Side-chain replacements in a minibinder against acyl-coenzyme A thioesterase 13

The target is acyl-coenzyme A thioesterase 13 from Fabaceae.

Target sequence: MEDPSLQRVQRRITKLSDGEVEHEIEAVTAKGIRLLQARNGFLLCSYIVHDTVLDENGNWQPGAIATMIDIIGSLAVHSVTPKFNVSVDFTMSFYSTAKVQEEVEIEAKVVGQKGKLTSVIVDIRKKNNGEIIAMGKQWMSSTNVNSSRNQASKL

Starting binder sequence: HFREINETITFKGKKMRKRFKEVQKNVLYVLLRRFSGSSLSESDLSDDFDKIDKALSGLDPDDDEFKVAVPLSDGTILRQRIVFDDDD

Folding the sequences together gives this model.
């Protein structure tokens, strides 16, 4: 028995994986992403670093890592707060990177809710040895503007 | 209601510190588009990016921390904090 909010998140991840989203940066970042587990407030995905998201040194581009953190974290928030949510506080730590064709896991967990605010933590680690790549935390605020902007519904 | 957005980016270790210019530039552009929302024009986004990039142009990579506060086109104040943590 699936929650409608979780079904929307699952459909959004499928569209991201296929590159069928309007925002080009999201499409390039998340193409090929695979959903491994999904529950309300929790997403686990895998991703094989694609050659289109490398920096000049052949490493997974940090902007793409940050975008991935934001995408998957926001989807985890949407799974528990289906209204439109915007970031008000974003903390990110970069520990290492990954090379093309390396597989990583992206785990997003909602860790707090207070009023209109929802907090999510995203961890990215190499699948083969658990080496941490990056970590992000967001506080997101729900709003009543999703009908005029339609951005949260596309997530 | 987006009067202030707080963003902290921490670079763990000397390897990541050396990459901070690349990281800051790429992350900044993406986060501006997501934090400012889709209501901003491409011209406004480009202007906001240039303002923040200029504010960060004086960053000394030998410092442990760098802070800027930049008023964006939509009236939001972006507070960005860059942290260098070389400890293992």
């Amino acid at each position: 028995m699936e929650d409608p909010s979780l079904q929307r998140v699952q459909r959004r991840i499928t569209k991201l994986s296929d590159g069928e989203v309007e925002h080009e940066i999201e499409a390039v970042t998340a193409k090929g992403i695979r959903l491994l587990q999904a529950r309300n407030g929790f997403l686990l995905c895998s991703y094989i670093v694609h050659d289109t998201v490398l920096d000049e040194n052949g490493n997974w581009q940090p902007g793409a890592i940050a975008t991935m953190i934001d995408i998957i974290g926001s989807l985890a928030v949407h799974s528990v707060t289906p209204k439109f949510n915007v970031s008000v506080d974003f903390t990110m730590s970069f520990y290492s990177t990954a090379k093309v064709q390396e597989e990583v896991e992206i785990e997003a967990k909602v860790v707090g809710q207070k009023g209109k605010l929802t907090s999510v933590i995203v961890d990215i680690r190499k699948k083969n040895n658990g080496e941490i790549i990056a970590m992000g935390k967001q506080w997101m605020s729900s709003t009543n503007v999703n009908s005029s902007r339609n951005q949260a519904s596309k997530l | 209601h987006f009067r202030e957005i707080n963003e902290t980016i921490t670079f763990k270790g000397k390897k990541m510190r050396k990459r901070f210019k690349e990281v800051q530039k790429n992350v900044l552009y993406v986060l501006l588009r997501r934090f400012s929302g889709s209501s901003l024009s491409e011209s406004d986004l480009s202007d906001d990016f240039d303002k923040i990039d200029k504010a960060l142009s004086g960053l000394d990579p030998d410092d442990d921390e760098f802070k800027v506060a930049v008023p964006l086109s939509d009236g939001t104040i972006l507070r960005q904090r860059i942290v260098f943590d070389d400890d293992d």

Every structure described here, and every gain, loss or tie, is a computational estimate rather than a measurement.

The first mutant changes the binder's Gly37 to Ser, in a loop with no lasting target contact. It is inferior to the parent, the best design so far, by the score. The binder shifts, but serine also finds no partner. The loop may need glycine's flexibility.

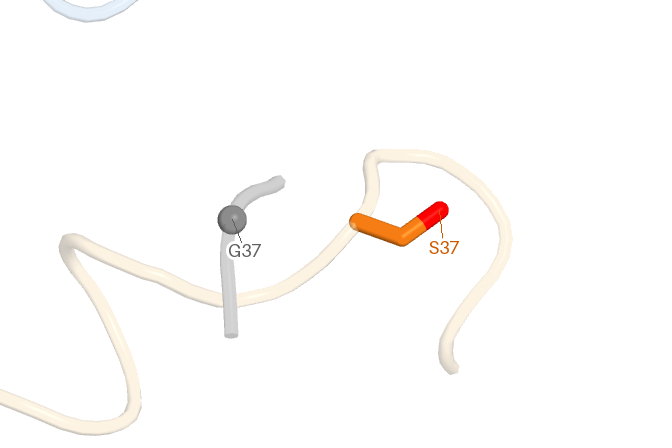
Gly37 to Ser, with no target residue near enough to draw; close-ups show old side chains in gray, new ones in orange and target residues in blue. In every panel, a dashed line is a polar contact in that particular model; the text follows the consensus of the predictions, so the two can differ.

The next mutant combines Ile9 to Ser with Arg19 to His. Ile9, in the first strand, rests on the target's Phe94, while Arg19, in the first helix, forms a salt bridge with the target's Asp55 and touches its Pro62. The score puts mutant and parent about level, and the parent stays. Both new side chains only graze the target, but the binder moves, and its Arg34 gains a hydrogen bond to the target's Ser74. Such adjustments may offset the losses.

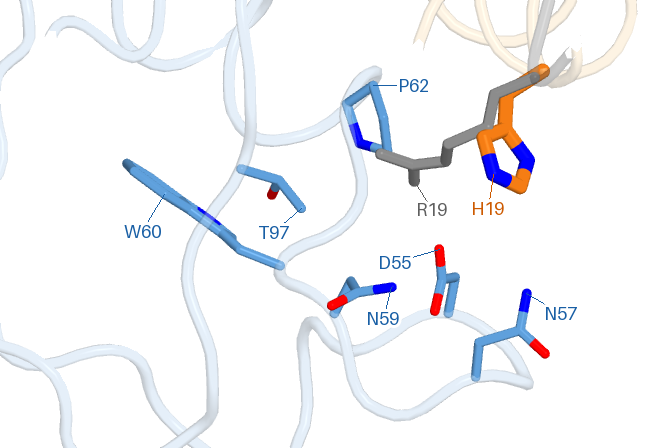
Arg19 to His, with target residues Asp55, Asn57, Asn59, Trp60, Pro62 and Thr97.

Tyr29 to Arg replaces a ring on the first helix that lies against the target's Ile25. By the score this mutant is inferior. Arginine makes no stable contact, probably because a flexible, charged chain is a poorer cover for isoleucine.

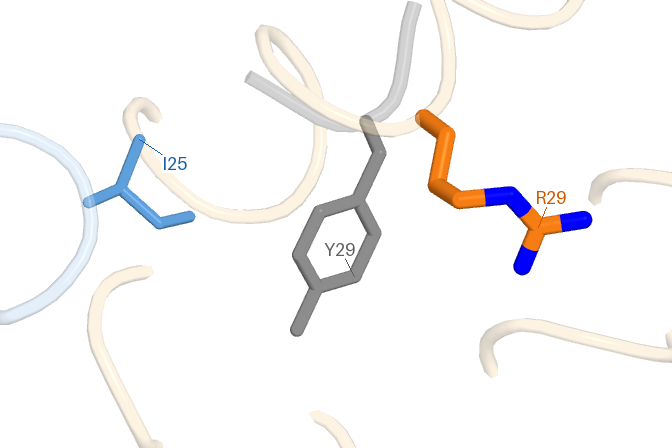
Tyr29 to Arg, with the target's Ile25.

One turn along, Arg33 to Met alters another neighbor of the target's Ile25. The result is inferior by the score, and the binder cannot be placed reliably. A more hydrophobic side chain might seem to suit isoleucine, and the contacts do not explain why it fares worse.

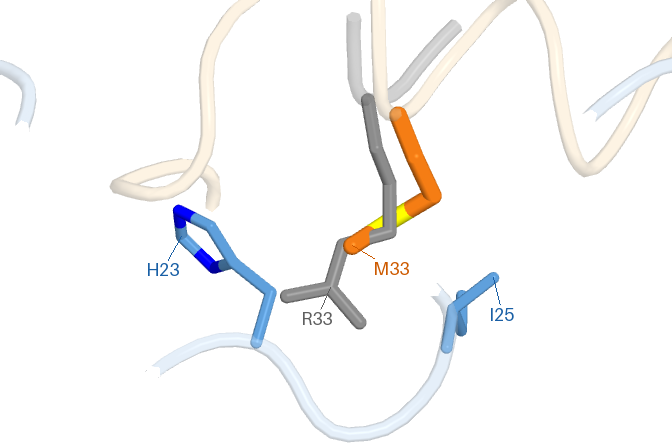
Arg33 to Met, with target residues His23 and Ile25.

Phe2 to His changes a loop residue near the binder's amino terminus that has no regular partner on the target. The two designs are comparable by the score, so Phe2 remains. Although the pose moves, histidine also stays clear of the interface, which may explain the tolerance.

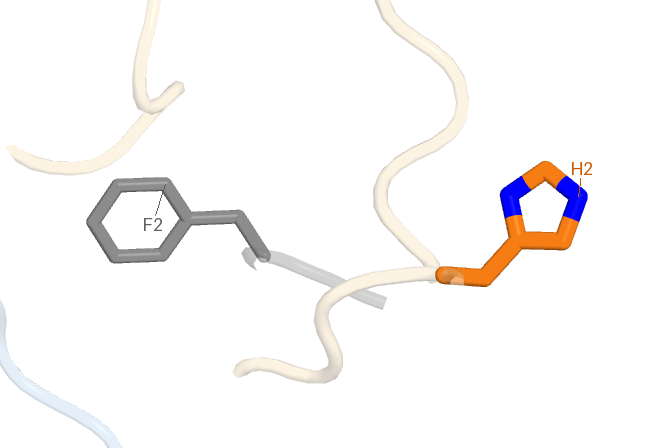
Phe2 to His, with no target residue near enough to draw.

Lys12 to Ser affects the first strand, where lysine forms a backbone hydrogen bond with the target's Phe94 and leans on both that residue and Tyr95. This mutant is far inferior by the score and has no dependable pose. Serine could make the same backbone bond, so the likely loss is lysine's long hydrocarbon stem beside the aromatic residues.

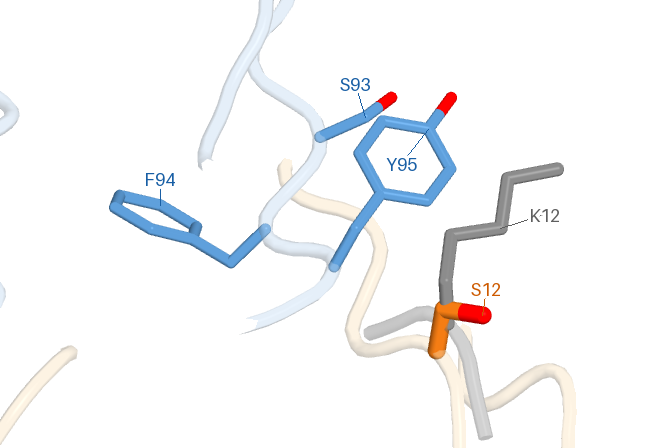
Lys12 to Ser, with target residues Ser93, Phe94 and Tyr95.

Lys12 to Thr, at the same site, is paired with Phe35 to Met, which removes a helix ring lying against the target's Ser87 and Phe90. The score marks the pair as far inferior, and the binder's placement is uncertain. Another short residue at position 12 could be enough to explain this, but methionine's share is unknown.

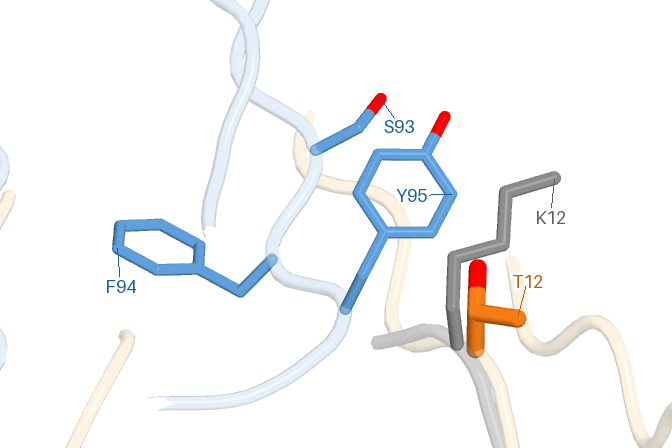
Lys12 to Thr, with target residues Ser93, Phe94 and Tyr95.

Phe35 to Trp changes that same neighbor of the target's Ser87 and Phe90. The mutant is superior by the score and becomes the parent. In a shifted pose, tryptophan keeps contact with the target's Phe90, reaches its Arg149 and hydrogen-bonds to its Asp70. Indole probably suits this mixed surface because it offers both a broad aromatic face and an NH donor, which phenylalanine lacks.

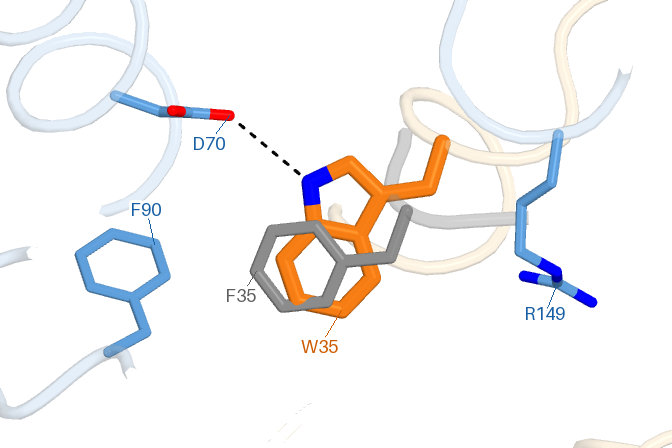
Phe35 to Trp, with target residues Asp70, Phe90 and Arg149.

Leu31 to Lys replaces a helix residue nestled against the target's Ala66 and Phe90. By the score it is far inferior to the new parent. Lysine only brushes the target's Asp70 and Phe90. The binder moves, losing the hydrogen bond from Trp35 and the backbone bond between its Asn6 and the target's Val88. A charge in this nonpolar patch seems to unsettle helix and strand together.

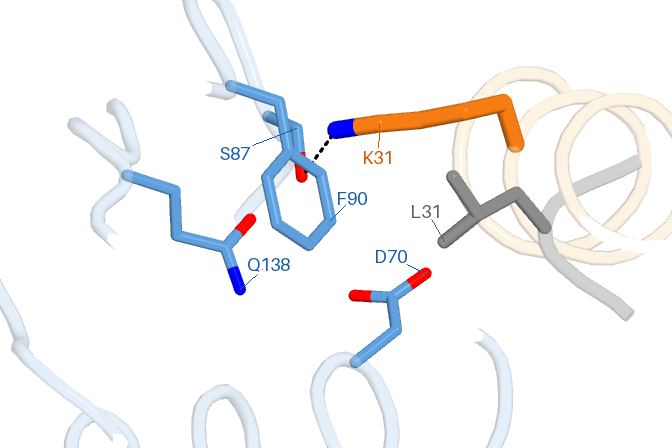
Leu31 to Lys, with target residues Asp70, Ser87, Phe90 and Gln138.

Glu7 to Ile and Thr10 to Ile are made together in the first strand. Glu7 scarcely meets the target's Phe90 and Met92, whereas Thr10 forms backbone hydrogen bonds with the target's Met92 and Phe94 and touches its Ser93. The double mutant is superior by the score, and both replacements are carried forward. Each isoleucine keeps its predecessor's contacts, while the binder's Val27 now reaches the target's Met92 and Trp35 settles against its Asp70. Isoleucine favors strand geometry and may steady the pairing, but neither replacement can be credited alone.

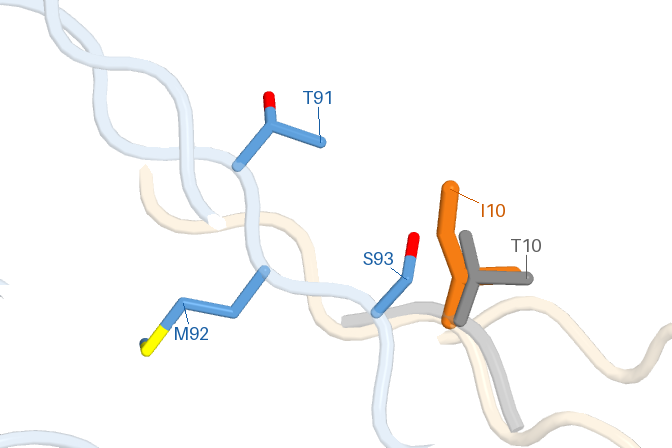
Thr10 to Ile, with target residues Thr91, Met92 and Ser93.

Leu32 to Ala shortens a helix residue in glancing contact with the target's Arg149. The mutant proves inferior by the score. Alanine makes no persistent contact, the two contacts just gained disappear, and the binder's Asp74 loses a salt bridge with the target's Arg149. Leucine may help position its neighbors.

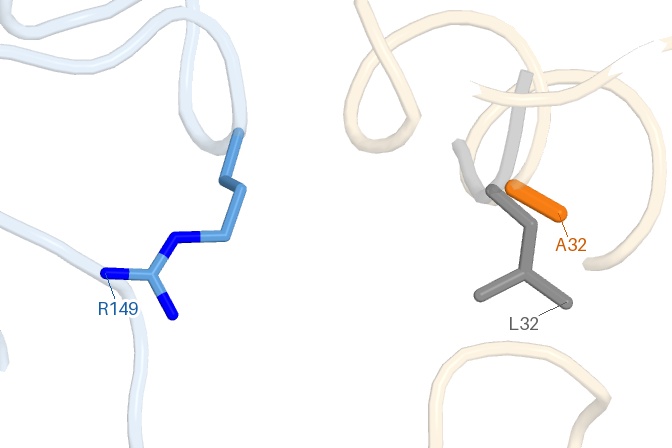
Leu32 to Ala, with the target's Arg149.

Leu32 to Ile, at that same site, comes with Trp35 to Ser. In the parent, Trp35 hydrogen-bonds to the target's Asp70 and the backbone of its Asn150, and lies against its Ser87, Phe90 and Arg149. This combination is inferior by the score. Neither new residue holds a target contact, and the shifted binder loses some strand contacts too. Removal of the indole is a plausible cause, although position 32 may contribute.

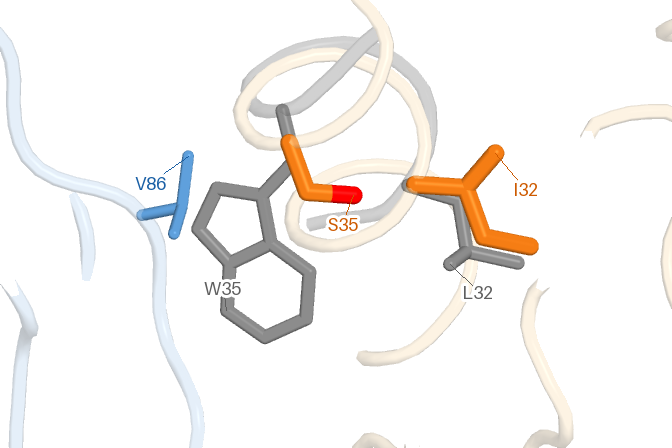
Trp35 to Ser and Leu32 to Ile, with the target's Val86.

Asp48 to Gln and Leu72 to Tyr change two partners of the target's Arg149. Asp48, in the second helix, forms a salt bridge with it, and Leu72, in the second strand, sits against it. The score finds the mutant inferior. Both contacts vanish, as does the salt bridge from the binder's Asp74. The arginine seems to prefer acidic partners, though the lost charge and the added bulk cannot be separated.

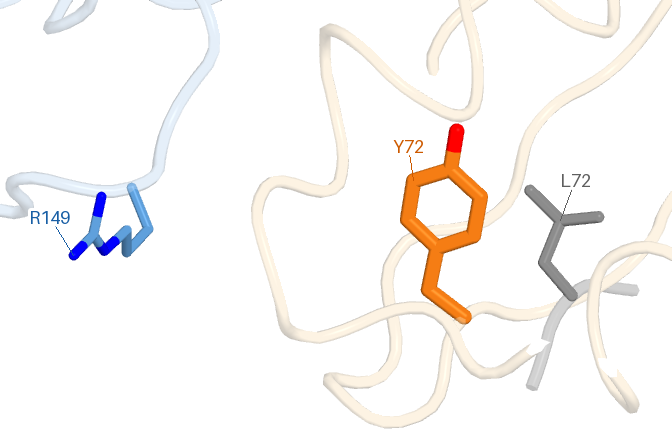
Leu72 to Tyr, with the target's Arg149.

Val30 to Asp alters a residue of the first helix that rests on the target's Gly63. Superior by the score, this mutant becomes the parent. Aspartate keeps that contact and adds the target's Ile25, while the binder's Asn26 leaves the target's Gln61. No new salt bridge or hydrogen bond appears, so the contacts do little to explain the gain.

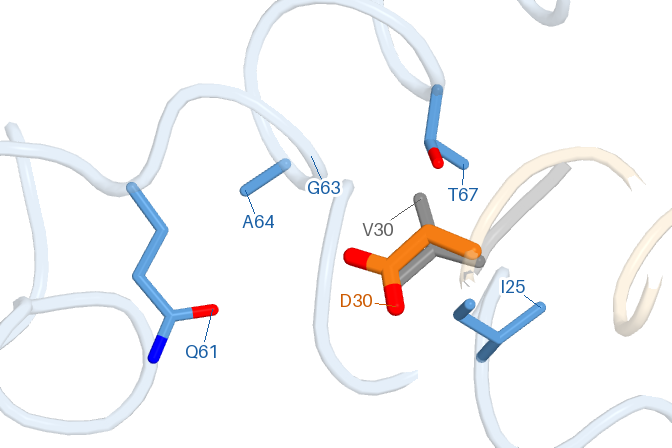
Val30 to Asp, with target residues Ile25, Gln61, Gly63, Ala64 and Thr67.

Ile9 to Asp replaces a strand residue that now covers the target's Met92 and Phe94. The mutant is far inferior by the score. Aspartate still touches the target's Phe94, but its Met92 loses contact with both this position and the binder's Val27. Serine was tolerated here in an earlier double mutant, so a charge on this nonpolar surface is a likelier cause than smaller size alone.

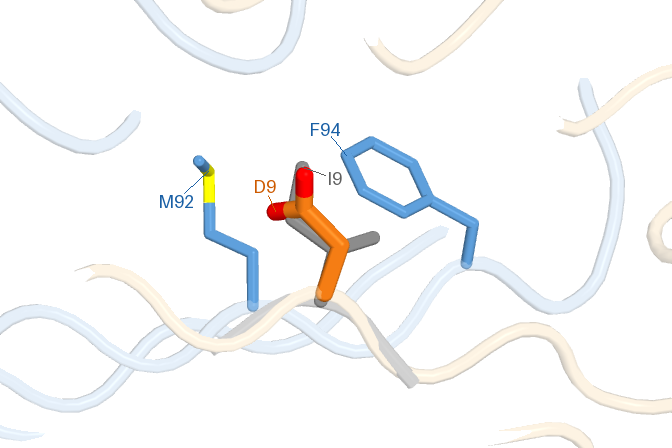
Ile9 to Asp, with target residues Met92 and Phe94.

Phe20 to Lys changes a residue of the first helix with no sustained target contact. By the score the replacement is inferior. Lysine makes no contact either, and the binder's Arg3 loses a hydrogen bond to the backbone of the target's Ser87. The ring may support the binder's own fold, but the contacts leave this open.

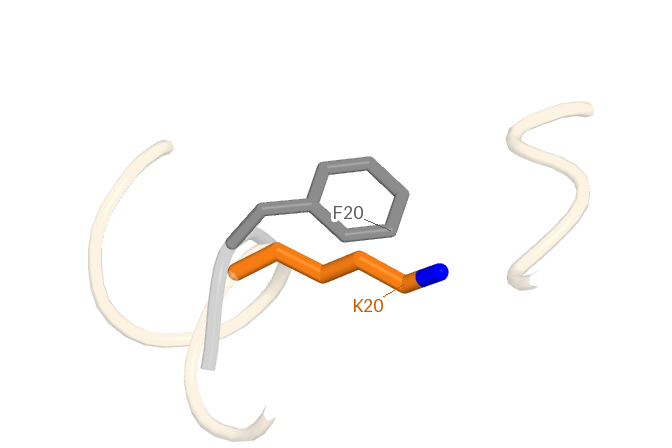
Phe20 to Lys, with no target residue near enough to draw.

The best design carries Glu7 to Ile, Thr10 to Ile, Val30 to Asp and Phe35 to Trp. It is far superior to the starting binder by the score, and its interface is predicted with confidence.

Final binder sequence: HFREINITIIFKGKKMRKRFKEVQKNVLYDLLRRWSGSSLSESDLSDDFDKIDKALSGLDPDDDEFKVAVPLSDGTILRQRIVFDDDD

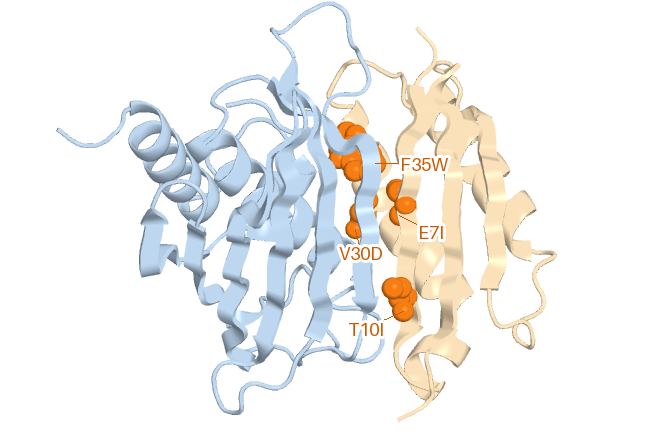
The final complex, with the target in pale blue, the binder in pale orange and side chains that differ from the start as orange spheres.

For this target, the predictions favor a binder strand that pairs through positions 6, 8, 10 and 12 with the target's backbone from Val88 to Phe94. That strand does best with isoleucines at 7 and 10 together, an uncharged residue at 9 and a long side chain such as lysine at 12. The adjoining binder helix covers the target's Pro62, Ala66, Phe90, Met92 and Phe94 with nonpolar Val23, Val27 and Leu31. Its Trp35 serves both the target's Phe90 and Asp70, and its Arg34, never varied, forms salt bridges with the target's Glu26 and Asp70. Near the target's Ile25, the predictions prefer Tyr29, Asp30 and Arg33 on the binder.

On the same computed evidence, the binder changes to avoid are aspartate at 9, lysine at 31, short side chains at 12 and probably 35, and joint replacement of Asp48 and Leu72. The binder's Phe20, Leu32 and Gly37 also appear worth keeping, even though they make little or no contact with the target.